Scientist: The target is an Lrp/AsnC family transcriptional regulator from Salipiger sp., or possibly one domain of it.

Target sequence: MLDDTDRRILRQFQADPEAASSVLAGRAGVTPSTLARRLAAMRASGVLRGVRGVIHWPSLGYEVEVSLRVTLDKTAPRAFDDFIGAARQVPEVIEIQTFLGSLDVRLAVVARDLAHYQVLYREKLLELPHISDIAALMHVAMVKSDETVPL

Starting minibinder sequence: SDGDMRIRLLEDGTLEIEIDESKLSREYVDAFERAIERFLASIEDEEIREEAAEKLYEVLDFLEEEAQ

In silico complex, binder last:
């Protein structure tokens, strides 16, 4: 399906999706017209699903980011629809991912700090329907007393 | 058990904490506190250690309340 030219194009595109078409074409060893035609075909076939911005949430005042893996009650016939519909109403839920062939849903959740997250967790997240289990991967930004944390 | 409780300081200064909330119990919270103590002992920089402790003990408080 994909040939070597397509793979070269995808590698360059993935590395720098904002690069100009002429730059990408040069790096991939193709003409700009070949680049455009191949990318269009990959979009049409679904190989290239899209481009997504990545936000540094701590810069916007969100010190806490949590990836929640939620297992749903499989005895509920509308478990996914009910859960996803409710989760979409929670502003702090910035992403919802479902997994093919499972009852697992992953939520990306942002909060200003741990106190905010605790309230959000108790008042909104636990109220979501059909929850069986929750596992969390929590990221907490640290702030030094007088400057950002060095690495 | 203890293998389910990972605490890491990432290169960008973010604390990464793995929590299985389905296993919350007094024993789980006690194990998490021991994991915090081991993690903090591994940090040489006093300022970083103190900031991490503040955040991690807030997470412990959250877990203690949710375990009730």
């Amino acid at each position: 399906m994909l040939d070597d030219t397509d793979r070269r194009i995808l590698r360059q595109f993935q590395a720098d999706p904002e690069a100009a078409s002429s730059v990408l074409a040069g790096r991939a060893g193709v003409t700009p017209s070949t680049l455009a035609r191949r990318l269009a075909a990959m979009r049409a076939s679904g190989v290239l699903r899209g481009v997504r911005g990545v936000i540094h949430w701590p810069s916007l005042g969100y010190e806490v980011e949590v990836s929640l893996r939620v297992t749903l009650d499989k005895t509920a016939p509308r478990a996914f629809d009910d859960f996803i519909g409710a989760a979409r109403q929670v502003p702090e839920v910035i992403e919802i991912q479902t997994f093919l062939g499972s009852l697992d849903v992953r939520l990306a959740v942002v909060a200003r700090d741990l106190a905010h997250y605790q309230v959000l967790y108790r008042e909104k997240l636990l109220e979501l329907p059909h929850i069986s289990d929750i596992a969390a991967l929590m990221h907490v930004a640290m702030v030094k007393s007088d400057e950002t944390v060095p690495l | 058990s203890d293998g389910d409780m990972r605490i890491r300081l990432l290169e960008d200064g973010t604390l990464e904490i793995e929590i299985d909330e389905s296993k919350l119990s007094r024993e789980y919270v006690d194990a998490f506190e021991r994991a915090i103590e081991r993690f903090l002992a591994s940090i040489e920089d006093e300022e970083i250690r103190e900031e991490a402790a503040e955040k991690l003990y807030e997470v412990l408080d959250f877990l203690e309340e949710e375990a009730q």

Colleague: All structures and outcomes here are a model's predictions, plausible but unconfirmed by measurement.

Scientist: True or false: isoleucine in place of the binder's Glu51, in its second helix, is predicted to cost some binding.

Colleague: False; predicted binding is retained. Glutamate lies against the target's Lys144 and hydrogen-bonds to its backbone, while isoleucine rests on the target's Met142. A nonpolar contact may offset the lost polar one. The starting design stays.

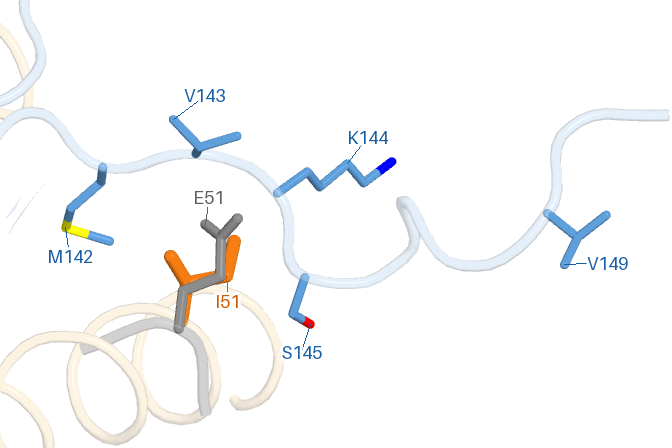
Isoleucine in place of Glu51 near the target's Met142 and Lys144, with the old side chain gray, the new one orange and target residues blue. Here and below, any dashes link polar atoms that lie close in one sampled model; the description keeps to bonds found in a majority of the models.

Scientist: How is the computed favourability of binding affected by asparagine in place of Thr14, with tryptophan in place of both Glu18 and Glu66?

Colleague: It drops sharply, so none is kept. On the binder's second strand, position 14 shifts from the target's His139 to Val140, and Trp18 spreads from Leu137 onto Ala135 and Ala136. In the helix, Trp66 gives up a salt bridge to the target's Arg122 and reaches Leu126. These contacts don't single out a cause.

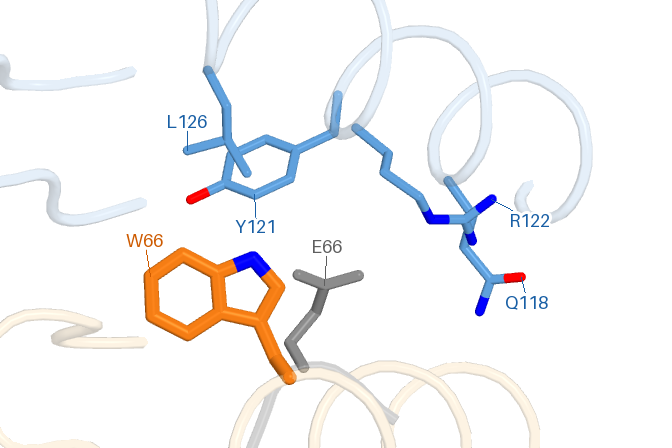
Tryptophan in place of Glu66, with the target's Tyr121, Arg122 and Leu126.

Scientist: Is binding preserved with glycine in place of Ile17 and aspartate in place of Glu66?

Colleague: No, it's predicted to be greatly reduced, and both are dropped. The model finds no reliable placement, so new contacts are unknown. Ile17 pairs its backbone with the target's Met138, and flexible glycine may destabilise that strand. Aspartate also shortens the side chain that reaches the target's Arg122.

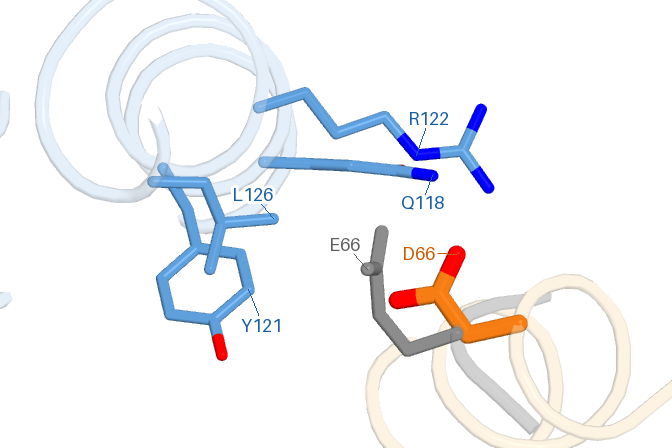
Aspartate in place of Glu66, overlaid on the earlier design's pose near the target's Tyr121 and Arg122.

Scientist: Does leucine in place of Glu21, in the loop after that strand, do anything to binding?

Colleague: Yes, it strengthens predicted binding, giving the best design so far. Leucine forfeits a hydrogen bond to the target's Tyr121, but still touches that ring and Ile134, keeps the backbone bond to Ile134 and adds Ala136. This largely nonpolar patch probably suits a hydrocarbon better than a charge.

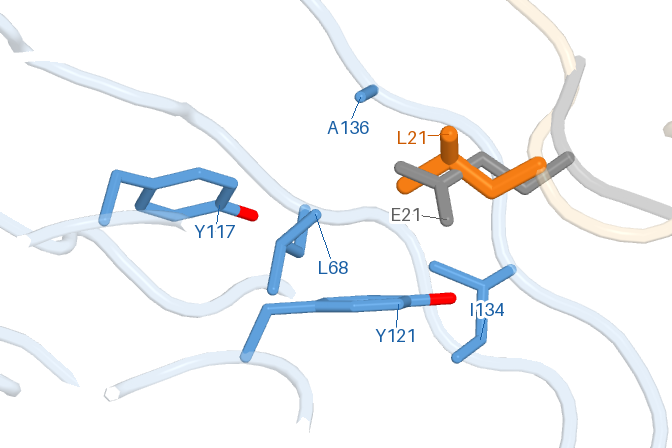
Leucine in place of Glu21, among the target's Tyr121, Ile134 and Ala136.

Scientist: True or false: compared with that design, alanine in place of Leu60 and leucine in place of Glu66 change binding very little.

Colleague: False; modelled binding improves, and both carry forward. Helix position 60 has no lasting target contact either way. Leu66 stays against the target's Tyr121 without the salt bridge to Arg122, so that bridge appears dispensable. Leucine may suit the aromatic ring, though the credit belongs to the pair.

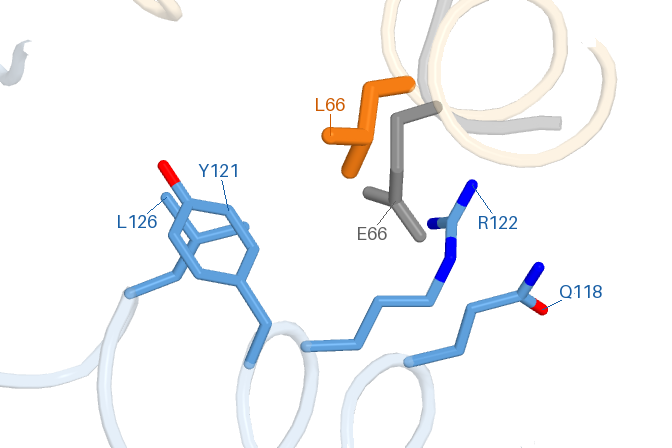
Leucine in place of Glu66, beside the target's Tyr121 and Arg122.

Scientist: True or false: arginine in place of Ser22, leucine in place of Lys55 and glutamine in place of Phe62 would cost some binding.

Colleague: True; the predicted loss is large, with no trustworthy arrangement of the complex, so all are discarded. In the binder's loop, Ser22 hydrogen-bonds to the target's Ile134 backbone. In its helix, Lys55 lies across the target's Leu114 and Val140, and Phe62 covers Tyr117, Gln118 and Tyr121. Disturbing any of these could matter.

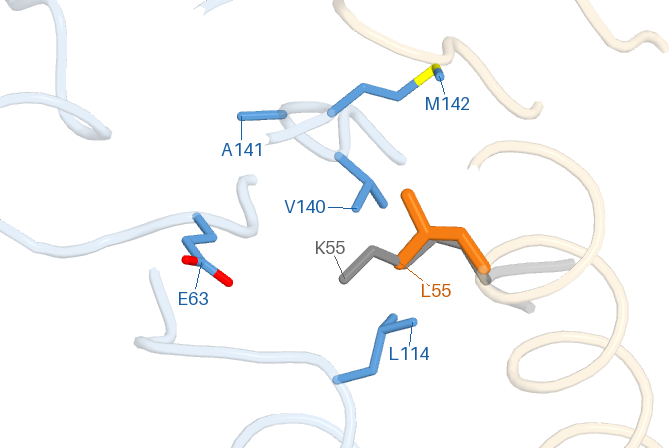
Leucine in place of Lys55, with the target's Glu63, Leu114 and Val140.

Scientist: How does the favourability of binding respond to glutamine in place of Glu58 and aspartate in place of Glu65?

Colleague: It is essentially unaffected in the model, and neither is adopted. Both sit in the helix. Gln58 touches the target's Leu114 as glutamate does. Asp65 turns a glancing contact with the target's Arg122 into a salt bridge, yet the pair gains nothing, perhaps because water competes for those charges.

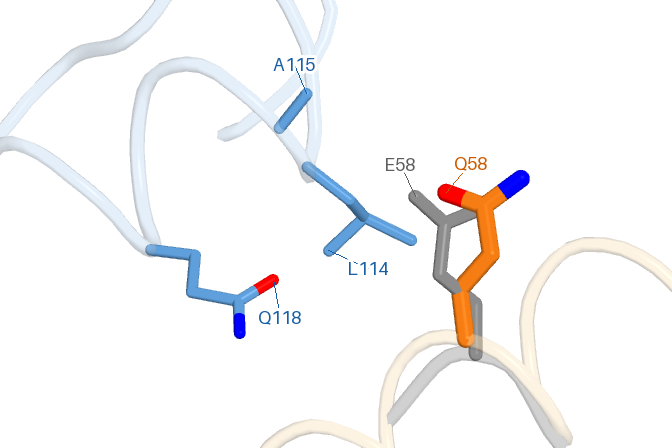
Glutamine in place of Glu58, near the target's Leu114 and Gln118.

Scientist: Is binding preserved with phenylalanine in place of Ile19, asparagine in place of Asp20 and tyrosine in place of Glu65?

Colleague: Preserved and improved, by prediction, making this the best design so far. On the strand, Phe19 keeps its backbone bond to the target's Ala136 and lays its ring on Ala136 and Met138. Asn20 hydrogen-bonds to the target's Asp133, which aspartate would tend to repel. Tyr65 settles against the target's Arg122, a common partner for aromatic rings. Any of the three may contribute.

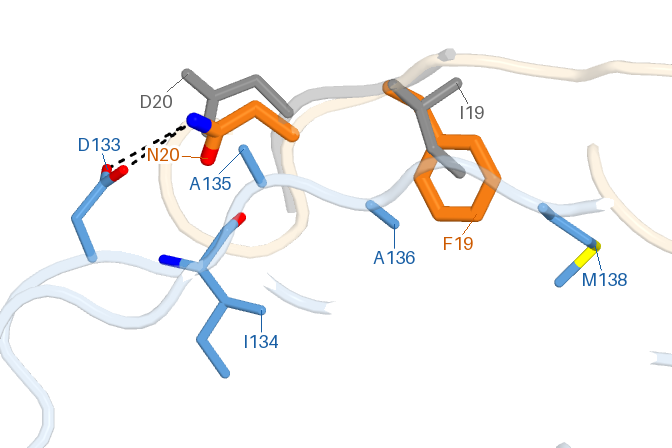
Phenylalanine in place of Ile19 and asparagine in place of Asp20, along the target's Asp133, Ala136 and Met138.

Scientist: Do threonine in place of Leu10 and serine in place of Phe62 do anything to binding?

Colleague: Yes, they weaken it in the model and are set aside. Position 10, on the binder's first strand, loses only a faint touch on the target's His139. Ser62 merely grazes the target's Leu114 and Gln118, where phenylalanine covers Tyr117, Gln118 and Tyr121. Losing that ring seems the likelier cause.

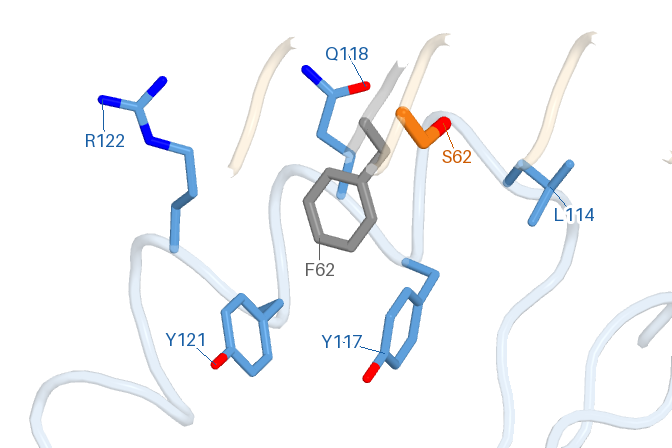
Serine in place of Phe62, facing the target's Tyr117, Gln118 and Tyr121.

Scientist: True or false: compared with the best design so far, aspartate in place of Glu16 changes binding very little.

Colleague: False; predicted binding deteriorates badly, so glutamate stays. Both strand residues touch the target's Leu137 and hydrogen-bond to His139, but aspartate, one carbon shorter, no longer lies against the histidine. Reach seems important, though that small difference hardly explains so large a loss.

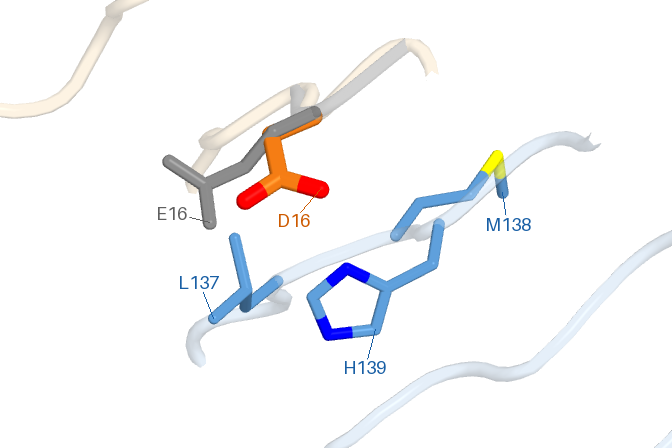
Aspartate in place of Glu16, beside the target's Leu137 and His139.

Scientist: True or false: arginine in place of Glu18, leucine in place of Phe19 and glutamine in place of Leu66 would cost some binding.

Colleague: True, computed binding falls, and none is kept. Arg18 still meets the target's Leu137, and Gln66 its Tyr121. Leu19 retains the backbone bond but loses the ring's contacts with the target's Ala136 and Met138, while the binder's Asn20 lets go of Asp133. A looser fit along the strand may be responsible.

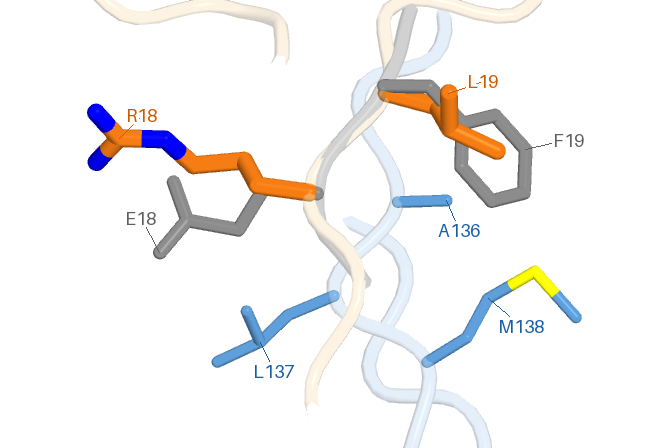
Leucine in place of Phe19 and arginine in place of Glu18, with the target's Ala136, Leu137 and Met138.

Scientist: How is the favourability of binding affected by valine in place of Ala52 and phenylalanine in place of Tyr65?

Colleague: It goes down in the prediction, so both are dropped. Valine, though larger, makes less contact with the target's Met142, and its branching may sit poorly in the helix. Phe65 still lies against the target's Arg122, so the contacts reveal no role for the missing hydroxyl.

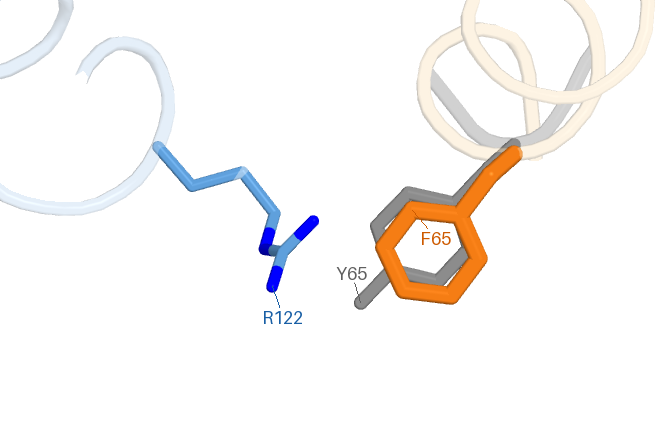
Phenylalanine in place of Tyr65, next to the target's Arg122.

Scientist: Is binding preserved with arginine in place of Glu16, asparagine in place of Leu21 and leucine in place of Lys23?

Colleague: No, modelled binding is reduced, and these are left behind. Arg16 touches the target's His139 without glutamate's hydrogen bond. Asn21 trades nonpolar contact with the target's Tyr121 for a hydrogen bond, in keeping with this spot preferring leucine. In the loop, Leu23 loses lysine's slight contact with the target's Asp133. The effects can't be separated.

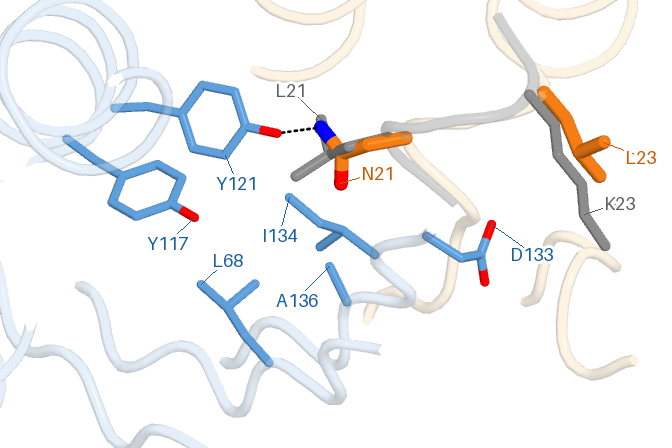
Asparagine in place of Leu21 and leucine in place of Lys23, near the target's Tyr121, Asp133 and Ile134.

Scientist: Do glutamine in place of Gly13, leucine in place of Phe62 and tryptophan in place of Leu66 do anything to binding?

Colleague: Yes, they are predicted to weaken it, and none carries forward. Gln13 adds a backbone bond from the strand to the target's Met142, but the binder's Glu51 loses hold of Val143. Leu62 leaves the target's Tyr117 and Tyr121, and Trp66 covers both. Moving the ring along the helix apparently doesn't compensate in this combination.

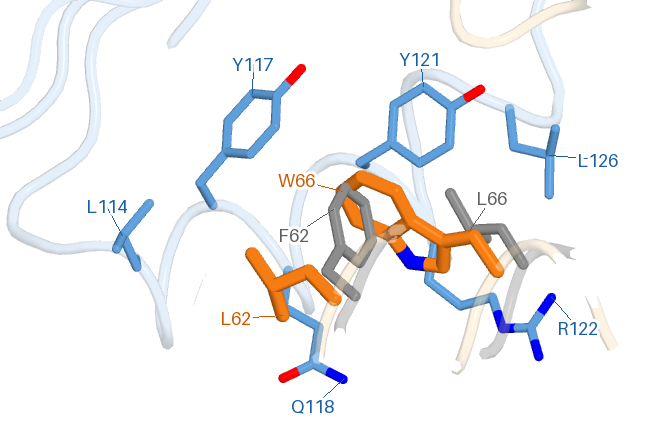
Leucine in place of Phe62 and tryptophan in place of Leu66, against the target's Tyr117, Gln118 and Tyr121.

Scientist: True or false: compared with the best design so far, tryptophan in place of Phe62 changes binding very little.

Colleague: True in the model, so phenylalanine stays. Tryptophan covers the same target residues, Tyr117, Gln118 and Tyr121, although the binder's Tyr65 loses contact with Arg122. Either ring seems to serve, with no benefit from extra bulk.

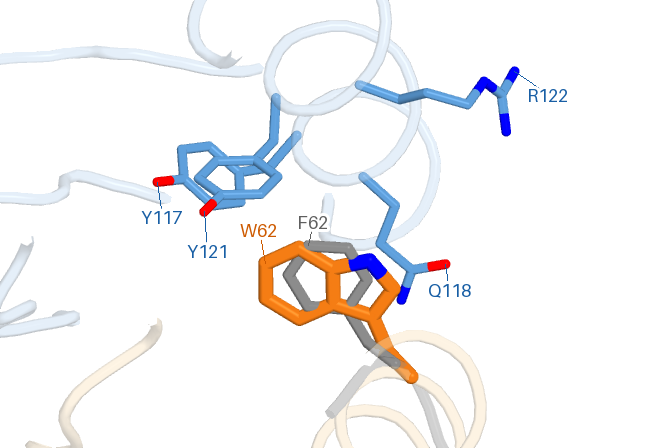
Tryptophan in place of Phe62, with the target's Tyr117, Gln118 and Tyr121.

Scientist: True or false: aspartate in place of Glu18 and isoleucine in place of Glu47 would cost some binding.

Colleague: True, predicted binding declines, and neither is kept. Asp18 still touches the target's Leu137, while helix position 47 loses a marginal contact with its Lys144. The contacts explain little, though aspartate is generally a poorer strand former than glutamate.

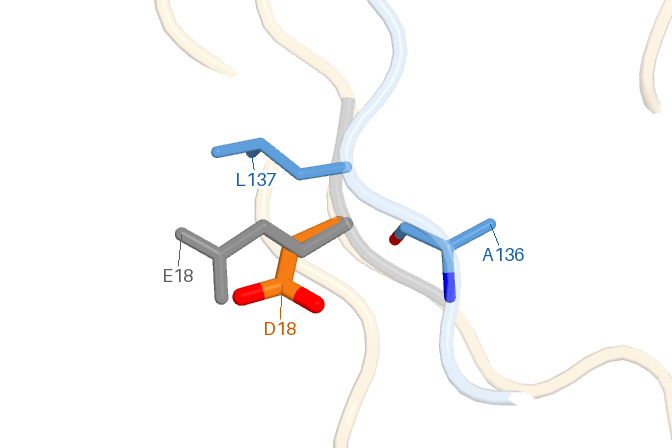
Aspartate in place of Glu18, near the target's Ala136 and Leu137.

Scientist: How does the favourability of binding respond to tryptophan in place of Phe19, phenylalanine in place of Glu51 and leucine in place of Phe62?

Colleague: It falls steeply in the model, so all are discarded. Trp19 keeps phenylalanine's contacts. Phe51 rests on the target's Ala141 and Met142 but cannot make glutamate's hydrogen bonds to the Val143 and Lys144 backbone. Leu62 again leaves the target's Tyr121. Since isoleucine is tolerated at 51 in the starting design, those lost bonds may not be the whole explanation.

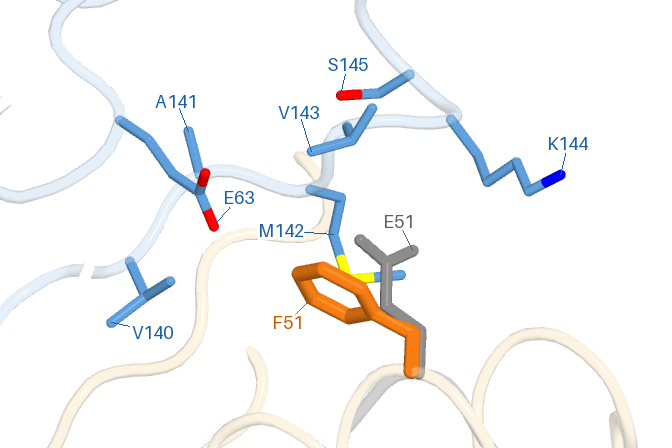
Phenylalanine in place of Glu51, beside the target's Ala141, Met142, Val143 and Lys144.

Scientist: Is binding preserved with isoleucine in place of both Leu10 and Asn20?

Colleague: No, it's expected to be much reduced, and both are dropped. Position 10 skims the target's His139 either way. Ile20 cannot hydrogen-bond to the target's Asp133, and the binder's Ser22 switches from the Ile134 backbone to Asp133. That suggests position 20 needs a polar partner for the aspartate.

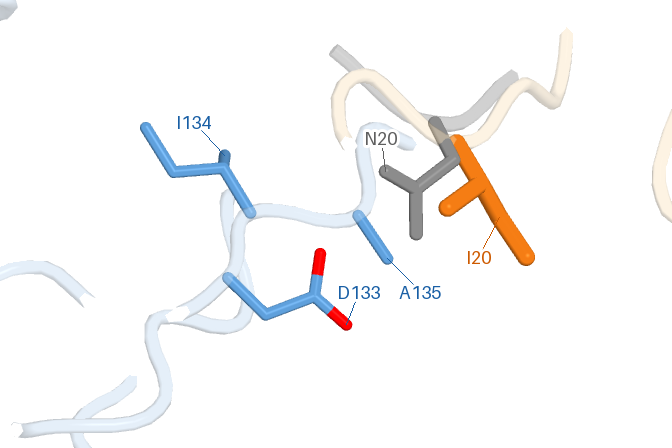
Isoleucine in place of Asn20, with the target's Asp133, Ile134 and Ala135.

Scientist: Do lysine in place of Leu10, alanine in place of Leu15 and aspartate in place of Glu51 do anything to binding?

Colleague: Yes, they greatly weaken predicted binding, and none is adopted. Lys10 meets the target's His139 as the binder's Thr14 leaves it. Ala15 keeps its backbone bond to the target's Val140 and touches Met142, with less side chain to offer. The shorter Asp51 holds the target's Val143 but loses Met142 and Lys144, and the binder's Lys55 loses its salt bridge to the target's Glu63. Trimming two side chains around Met142 may loosen this end.

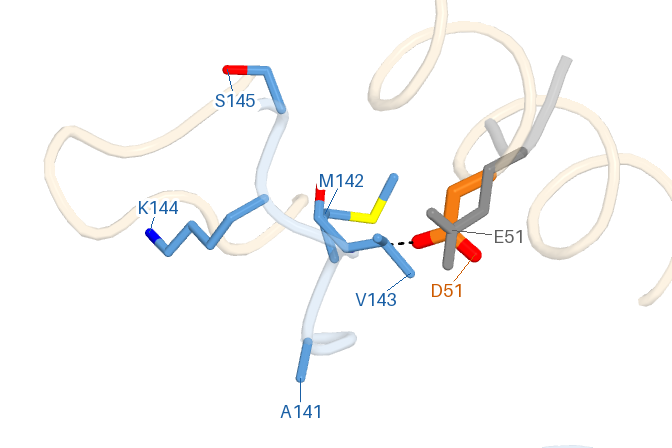
Aspartate in place of Glu51, near the target's Met142, Val143 and Lys144.

Scientist: Which design is best overall?

Colleague: The one from round eight, with Phe19, Asn20, Leu21, Ala60, Tyr65 and Leu66. Its modelled interface is confident, and it is predicted to bind far better than the start.

Final sequence: SDGDMRIRLLEDGTLEIEFNLSKLSREYVDAFERAIERFLASIEDEEIREEAAEKLYEVADFLEYLAQ

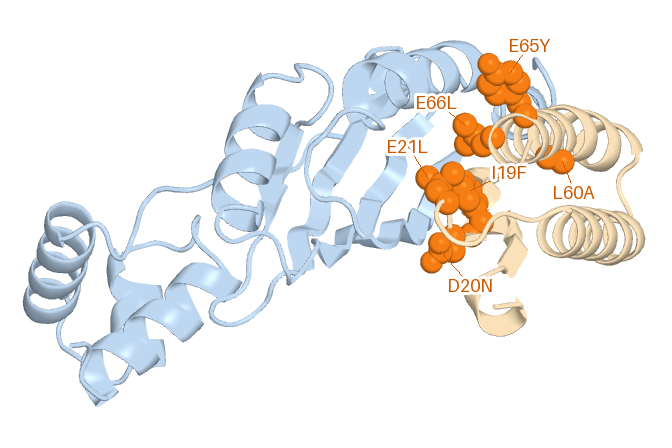
The whole final complex, with the target pale blue, the binder pale orange and side chains that differ from the start as orange spheres.

Scientist: What does this target want from a binder?

Colleague: The predictions favor a strand that pairs with the target's own, through backbone bonds from binder positions 15, 17, 19 and 21 to Val140, Met138, Ala136 and Ile134. Along it, they favor glutamate at 16 for the target's His139 and leucine at 21 for its Tyr121 and Ile134, both supported by single replacements. Combined replacements point to phenylalanine at 19 over the target's Met138 and asparagine at 20 beside its Asp133.

On the binder's helix, they favor an aromatic ring at 62 against the target's Tyr117 and Tyr121. Less certainly, tyrosine suits 65, leucine 66, and the original Glu51 and Lys55 are worth keeping. Salt bridges to the target's Arg122 appear unnecessary.

The clearest thing to avoid is shortening Glu16 to aspartate. Glycine at 17, isoleucine at 20 and smaller, nonaromatic residues at 62 also look unwise, though each appears only alongside other replacements.